The target is the PIGH protein from Symbiodinium: MACWRTAAAATALLLVLRATRARQVVEEVAVGIEGLGLQLSTRRSGGSIASDFISASSIQDIIIAEAVTFWDVFYYLVVEIKGSERTKVPFQHLRPGIEDQAQVLRTLRRLLLRDPDLADA

The starting minibinder is: MTEEEKRARVKSAFKAYEKPLKLVFPDATDEEIYEMNEGMYKYLEEQFKSKSDEEVLEMLDKLRKSNMSFFHINNGNNFKEYKIPPEDLEELLQ

Computed backbone of the complex, before any changes:
Amino acid sequence: MACWRTAAAATALLLVLRATRARQVVEEVAVGIEGLGLQLSTRRSGGSIASDFISASSIQDIIIAEAVTFWDVFYYLVVEIKGSERTKVPFQHLRPGIEDQAQVLRTLRRLLLRDPDLADA
Amino acid sequence: MTEEEKRARVKSAFKAYEKPLKLVFPDATDEEIYEMNEGMYKYLEEQFKSKSDEEVLEMLDKLRKSNMSFFHINNGNNFKEYKIPPEDLEELLQ
Repeated sequence: MACWRTAAAATALLLVLRATRARQVVEEVAVGIEGLGLQLSTRRSGGSIASDFISASSIQDIIIAEAVTFWDVFYYLVVEIKGSERTKVPFQHLRPGIEDQAQVLRTLRRLLLRDPDLADA
Repeated sequence: MTEEEKRARVKSAFKAYEKPLKLVFPDATDEEIYEMNEGMYKYLEEQFKSKSDEEVLEMLDKLRKSNMSFFHINNGNNFKEYKIPPEDLEELLQ
């Protein structure tokens, strides 16, 4: 059926498709550690992991924001950083539903925006 | 303590937290799991530079008593929360 040229072309296409699929985000994790901070991680299909750590002392606020595009309105979590216009977006690739976002918001505000030195007072 | 001893204690105190990340990311290598925590380790090392040994141990003890929540979502829109109070951490690590 296939000569070597057809097999080479199919192989090249499969490698391109495979490389594209390896960049797909397959999991996202946010870890809230009371009194310490927020760990954000993204895992892609090819196994690469990108992570970021945001100390509790650096967090100005955690909110749910609205995004408006040409044909859609959706909501997303935003972490505002003190002294900066920079923000961090947990789950920026795999958007959880609004009910799940509200659960994350309540928990992260309790863990990260309350007094981290409770026991010491 | 020396700076190296403080770094070693920080890493040892947080080594236990790498196992819950392994449960969430079962395909991740041990090096990938360590890299996820590296920002946290560096932050703690910077916080501990001016602290006495007793202050470092006290802060690490407070952190071991802290509540932790993991929020996980996959590309099938399966969302889960894992709450890990300090007393349950050892059960996750067996």

All structures and binding effects described here are computed predictions, not measurements.

Binder Glu32, in helix 2, rests against target Ile49. Is the Glu32→Trp mutant predicted to be the better binder?

No, it is predicted to be comparable, so the starting design remains the template, the best design so far and the base for each mutant. Tryptophan reaches target Arg43 as well as Ile49, but binder Phe25 and Met36 lose those respective contacts, suggesting an even trade.

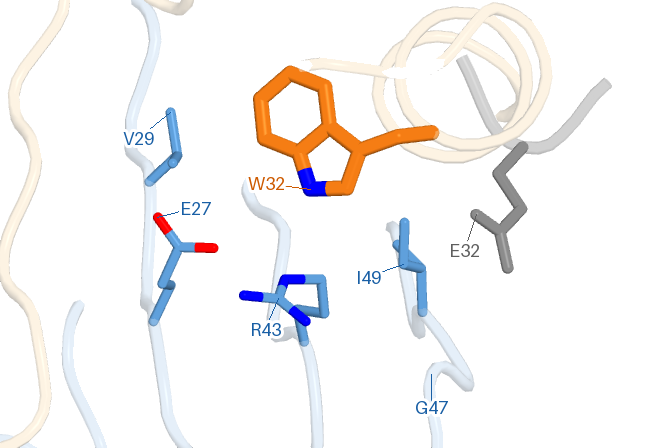
Glu32→Trp near target Arg43 and Ile49, with the old side chain gray, the new one orange and target residues blue. Throughout, dashed lines are the polar contacts of just the one model drawn; the description keeps to bonds found in a majority of the models.

Binder Phe25, in a loop, touches target Glu27, Val29 and Arg43. Does Phe25→Trp bring stronger predicted binding than the template's?

No; modelled binding matches the template. Tryptophan keeps these neighbors and hydrogen-bonds to Glu27, perhaps gaining little over the bonds both groups could make with water.

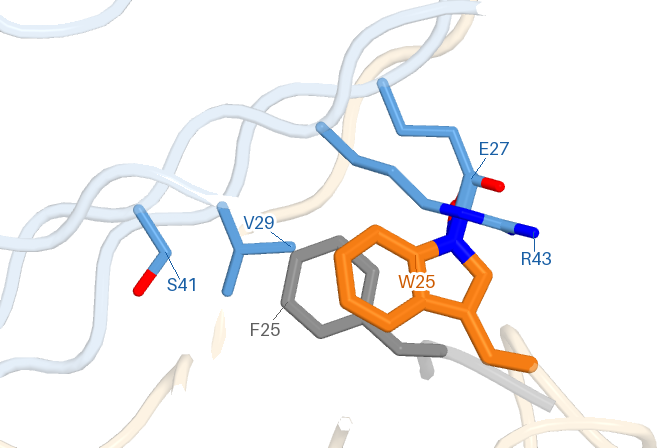
Phe25→Trp beside target Glu27, Val29 and Arg43.

Binder Tyr43, in helix 2, lies against target Leu36, Phe53 and Ser55. Is Tyr43→Leu expected to harm binding?

Yes, it is likely harmful. Leucine retains Phe53 and Ser55, but both it and binder Met40 lose target Leu36. The larger ring probably helps cover this hydrophobic patch.

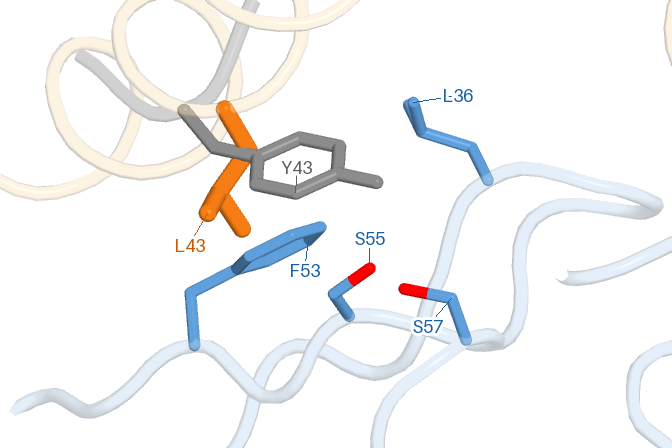
Tyr43→Leu with target Leu36, Phe53 and Ser55.

Binder Met36, in helix 2, touches target Ile49 and bonds through its backbone to Gln39. Binder Phe71, in strand 1, pairs with target Ala30 and nestles among Phe91, Val104, Thr107 and Leu108. Is Met36→Ala + Phe71→His predicted to bind better?

No, the prediction is comparable. The Ile49, Phe91 and Leu108 contacts go, but the backbone bonds persist. New hydrogen bonds, including binder Ala36 to target Ser51 and binder Glu81 to target Thr107, may compensate.

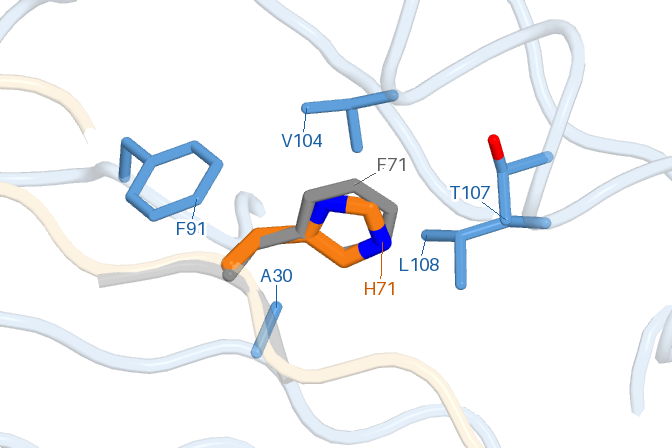
Phe71→His among target Ala30, Phe91, Val104 and Thr107.

Binder Ser66, in a loop, hydrogen-bonds to the backbone of target Glu34, while binder Phe71 fills its largely hydrophobic site. Does Ser66→Lys + Phe71→Tyr strengthen computed binding?

No; it stays level with the template. Lysine touches Glu34 without that bond, while tyrosine keeps most ring contacts and bonds to target Thr107. Loss and gain may cancel.

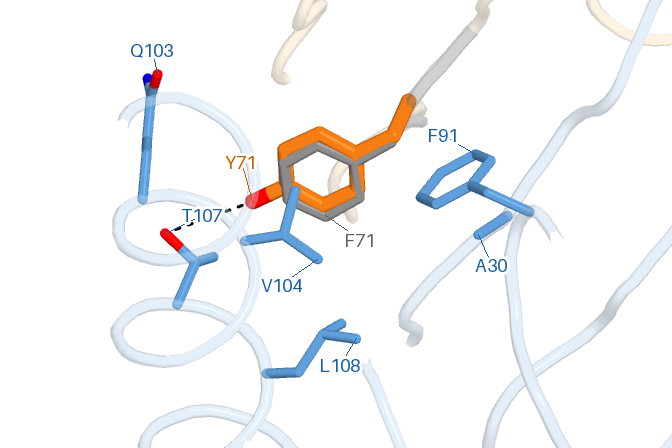
Phe71→Tyr among target Phe91, Val104, Thr107 and Leu108.

Binder Phe79, in strand 2, sits against target Phe91, Pro96, Asp100 and Val104. Is Phe79→His predicted to be harmful?

Yes, weaker binding is expected. Histidine finds no lasting contact, and binder Phe71 loses target Phe91. The smaller, more polar ring seems poorly suited to this mostly nonpolar surface.

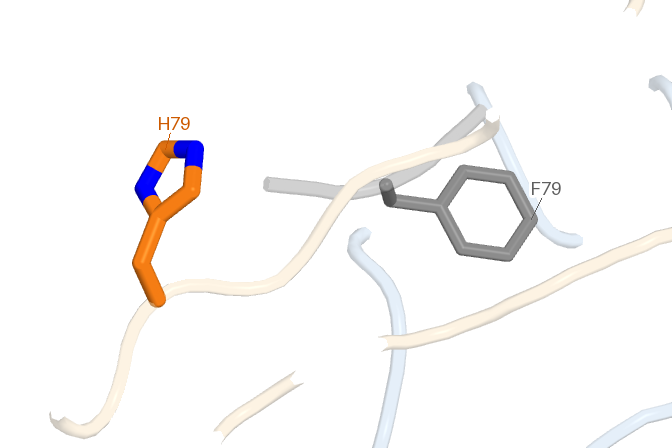
Phe79→His, with the old binder laid onto the new pose and no target residue near enough to draw.

Binder Met68, in strand 1, leans on target Ile33. Is the Met68→Pro mutant predicted to be the better binder?

No, it comes out comparable. Proline still meets Ile33, though binder Ser66 and Asn67 lose hydrogen bonds to target Glu34. A new contact between binder Tyr17 and Ile33 may offset this.

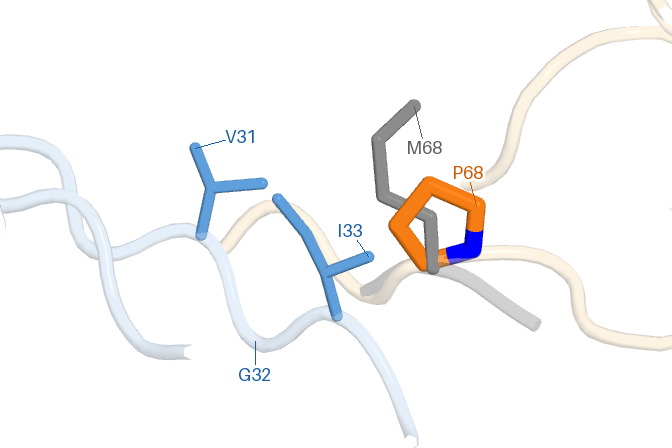
Met68→Pro beside target Val31, Gly32 and Ile33.

Binder Glu32 has a nonpolar neighbor in target Ile49. Does Glu32→Ile bring stronger modelled binding?

No; it matches the template. Isoleucine touches the same residue and adds nothing else, so glutamate's carbon atoms may already supply enough packing.

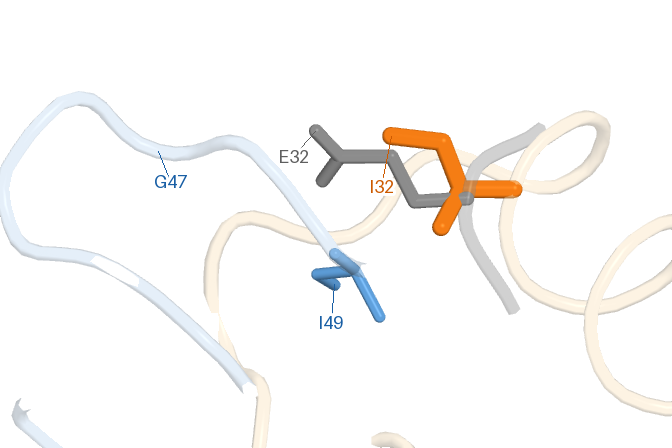
Glu32→Ile near target Gly47 and Ile49.

Binder Met40, in helix 2, contacts target Leu36 and Phe53. Is Met40→Gln expected to harm binding?

No, it is likely neutral. Glutamine keeps Phe53 and gives up Leu36 while hydrogen-bonding to target Gln39, apparently a fair exchange.

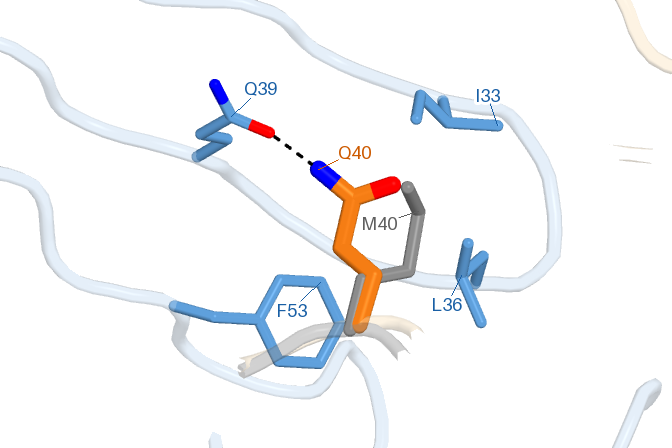
Met40→Gln with target Leu36, Gln39 and Phe53.

Binder His72, in strand 1, hydrogen-bonds to target Glu27 and touches Val29. Is His72→Ile predicted to bind better?

No, the two are predicted to be comparable. Only the Val29 contact survives; isoleucine's preference for strands may make up for the lost bond.

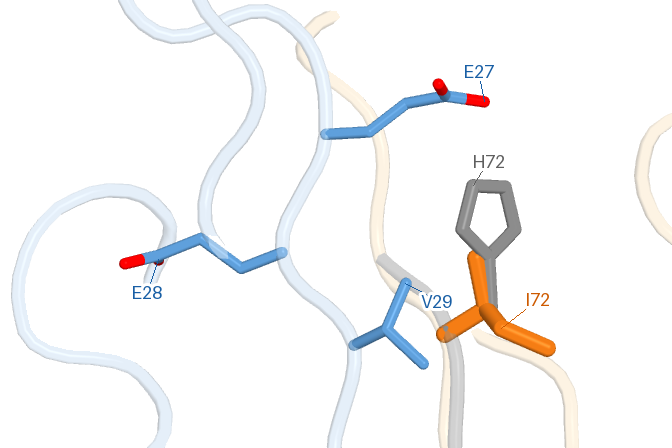
His72→Ile opposite target Glu27, Glu28 and Val29.

Binder Ser69, in strand 1, pairs backbone to backbone with target Gly32. Does Ser69→Ile strengthen predicted binding?

No; it stays about the same. The pairing holds and isoleucine reaches target Thr107 and Leu111. Losses elsewhere, including the packing of binder Phe71 against target Ala30, may absorb the gain.

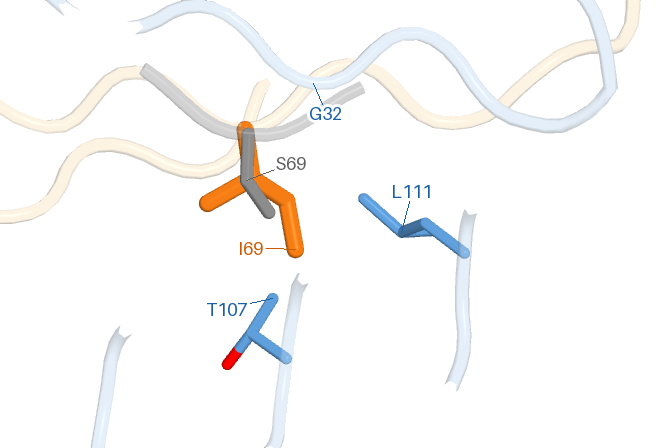
Ser69→Ile with target Gly32, Thr107 and Leu111.

Binder Ala28, in a loop, has no stable target contact, and Gly39, in helix 2, only grazes target Phe53. Is Ala28→Phe + Gly39→Ser expected to harm binding?

No, it is likely beneficial, and this mutant becomes the template. Phenylalanine lies against target Glu27 and Arg43. Serine hydrogen-bonds to target Gln39, Ser51 and the Phe53 backbone, and touches Asp52. Both plausibly fill unused space, but neither can be credited alone.

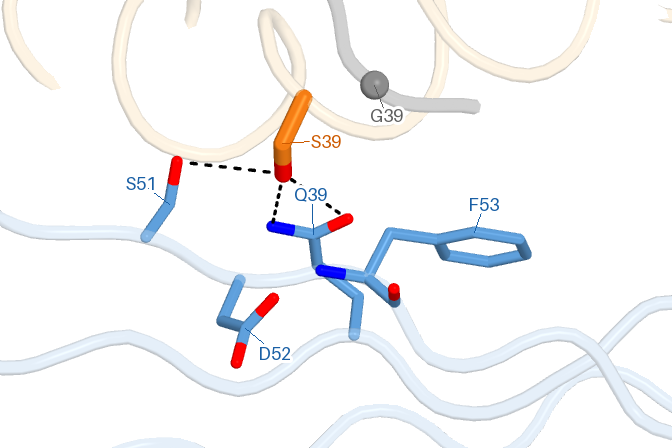
Gly39→Ser among target Gln39, Ser51, Asp52 and Phe53.

Binder Leu44, in helix 2, brushes target Leu36, while binder Glu81, in strand 2, hydrogen-bonds to target Gln103 and Thr107. Is Leu44→His + Glu81→Leu predicted to be the better binder?

No, it is predicted to be far worse. Histidine reaches target Phe53, leucine merely touches Gln103, and binder Ser39 loses its bond to Phe53. Lost hydrogen bonds or disturbed packing around helix 2 could be responsible.

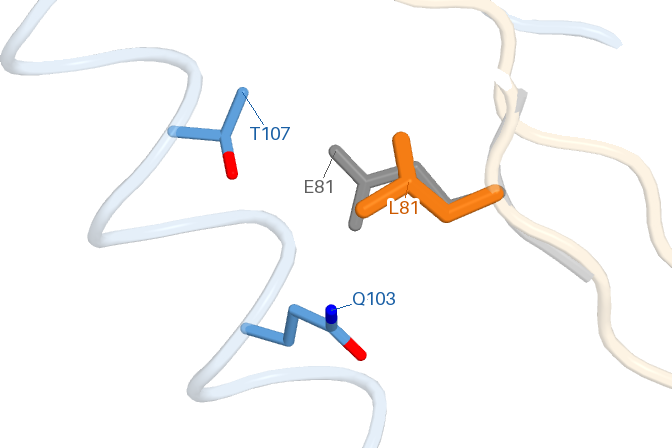
Glu81→Leu beside target Gln103 and Thr107.

In this template, binder His72 still touches and hydrogen-bonds to target Glu27. Does His72→Arg bring stronger computed binding?

Yes, stronger binding is predicted, and the mutation joins the template. Arginine forms a salt bridge with Glu27 and touches target Val29, while binder Asp27 gains a salt bridge with target Arg43. These attractions appear to outweigh the like charges also brought together in this cluster.

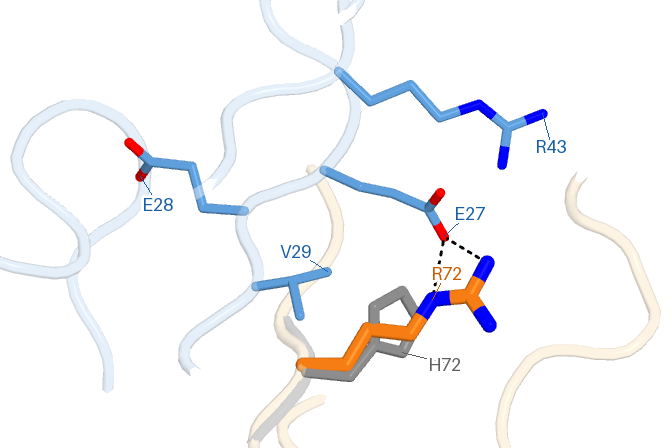
His72→Arg with target Glu27, Val29 and Arg43.

Binder Met40 spans target Leu36 and Phe53, while binder Asn67, in a loop, holds target Glu34 through backbone bonds and packing. Is Met40→Thr + Asn67→Val expected to harm binding?

Yes, it is likely harmful. Valine preserves those bonds and reaches target Leu111. Threonine bonds to target Gln39, but both it and binder Leu63 lose target Leu36. Uncovering that leucine may be the cost, though valine could also contribute.

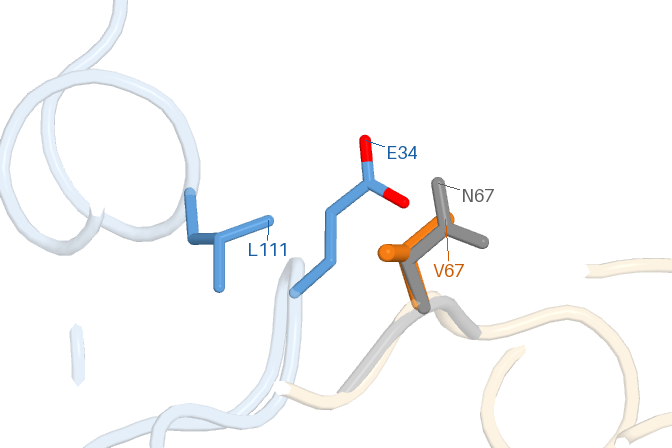
Asn67→Val near target Glu34 and Leu111.

Binder Tyr17, in helix 1, now touches target Ile33, and binder Met40 still covers target Leu36 and Phe53. Is Tyr17→Phe + Met40→Gln predicted to bind better?

No, the prediction is far worse. Glutamine keeps methionine's partners, but phenylalanine loses Ile33, and binder Asn37 loses its bond to target Gln39. Met40→Gln alone is neutral in the starting design, which casts suspicion on the missing tyrosine hydroxyl, although the combination or the changed template may matter.

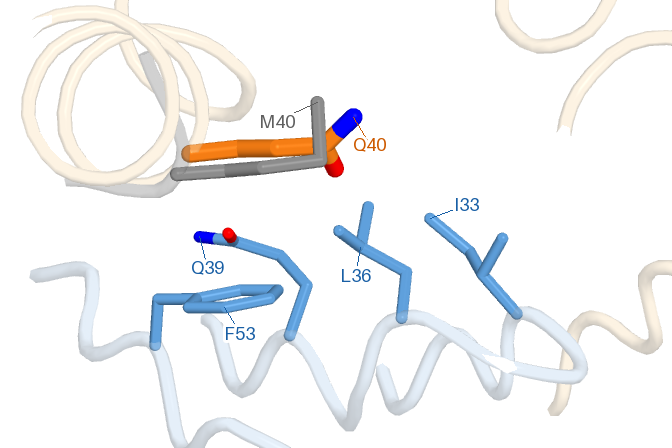
Met40→Gln with target Ile33, Leu36, Gln39 and Phe53.

The best design carries Ala28→Phe + Gly39→Ser + His72→Arg and is predicted to bind far better than the start, with a confidently modelled interface: MTEEEKRARVKSAFKAYEKPLKLVFPDFTDEEIYEMNESMYKYLEEQFKSKSDEEVLEMLDKLRKSNMSFFRINNGNNFKEYKIPPEDLEELLQ

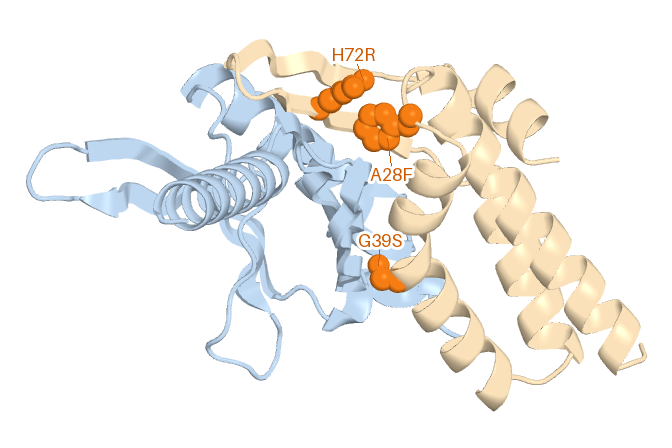
The final complex, with the target pale blue, the binder pale orange and the side chains changed from the start as orange spheres.

The predictions favor a binder whose strand 1 and flanking loops pair with the target backbone from Val26 to Glu34, supported by aromatic rings: binder Tyr43 over target Leu36 and Phe53, and binder Phe79 against target Phe91, Pro96 and Val104. They also favor arginine at binder position 72, facing target Glu27, and the combination of a ring at 28 near target Arg43 with a small polar side chain at 39 near target Phe53.

On the binder, they argue against leucine at 43 and histidine at 79 and, less separably, against the paired replacements of Leu44 and Glu81, Met40 and Asn67, or Tyr17 and Met40. Extra hydrophobic bulk at binder positions 25, 32 or 69 brings no predicted benefit.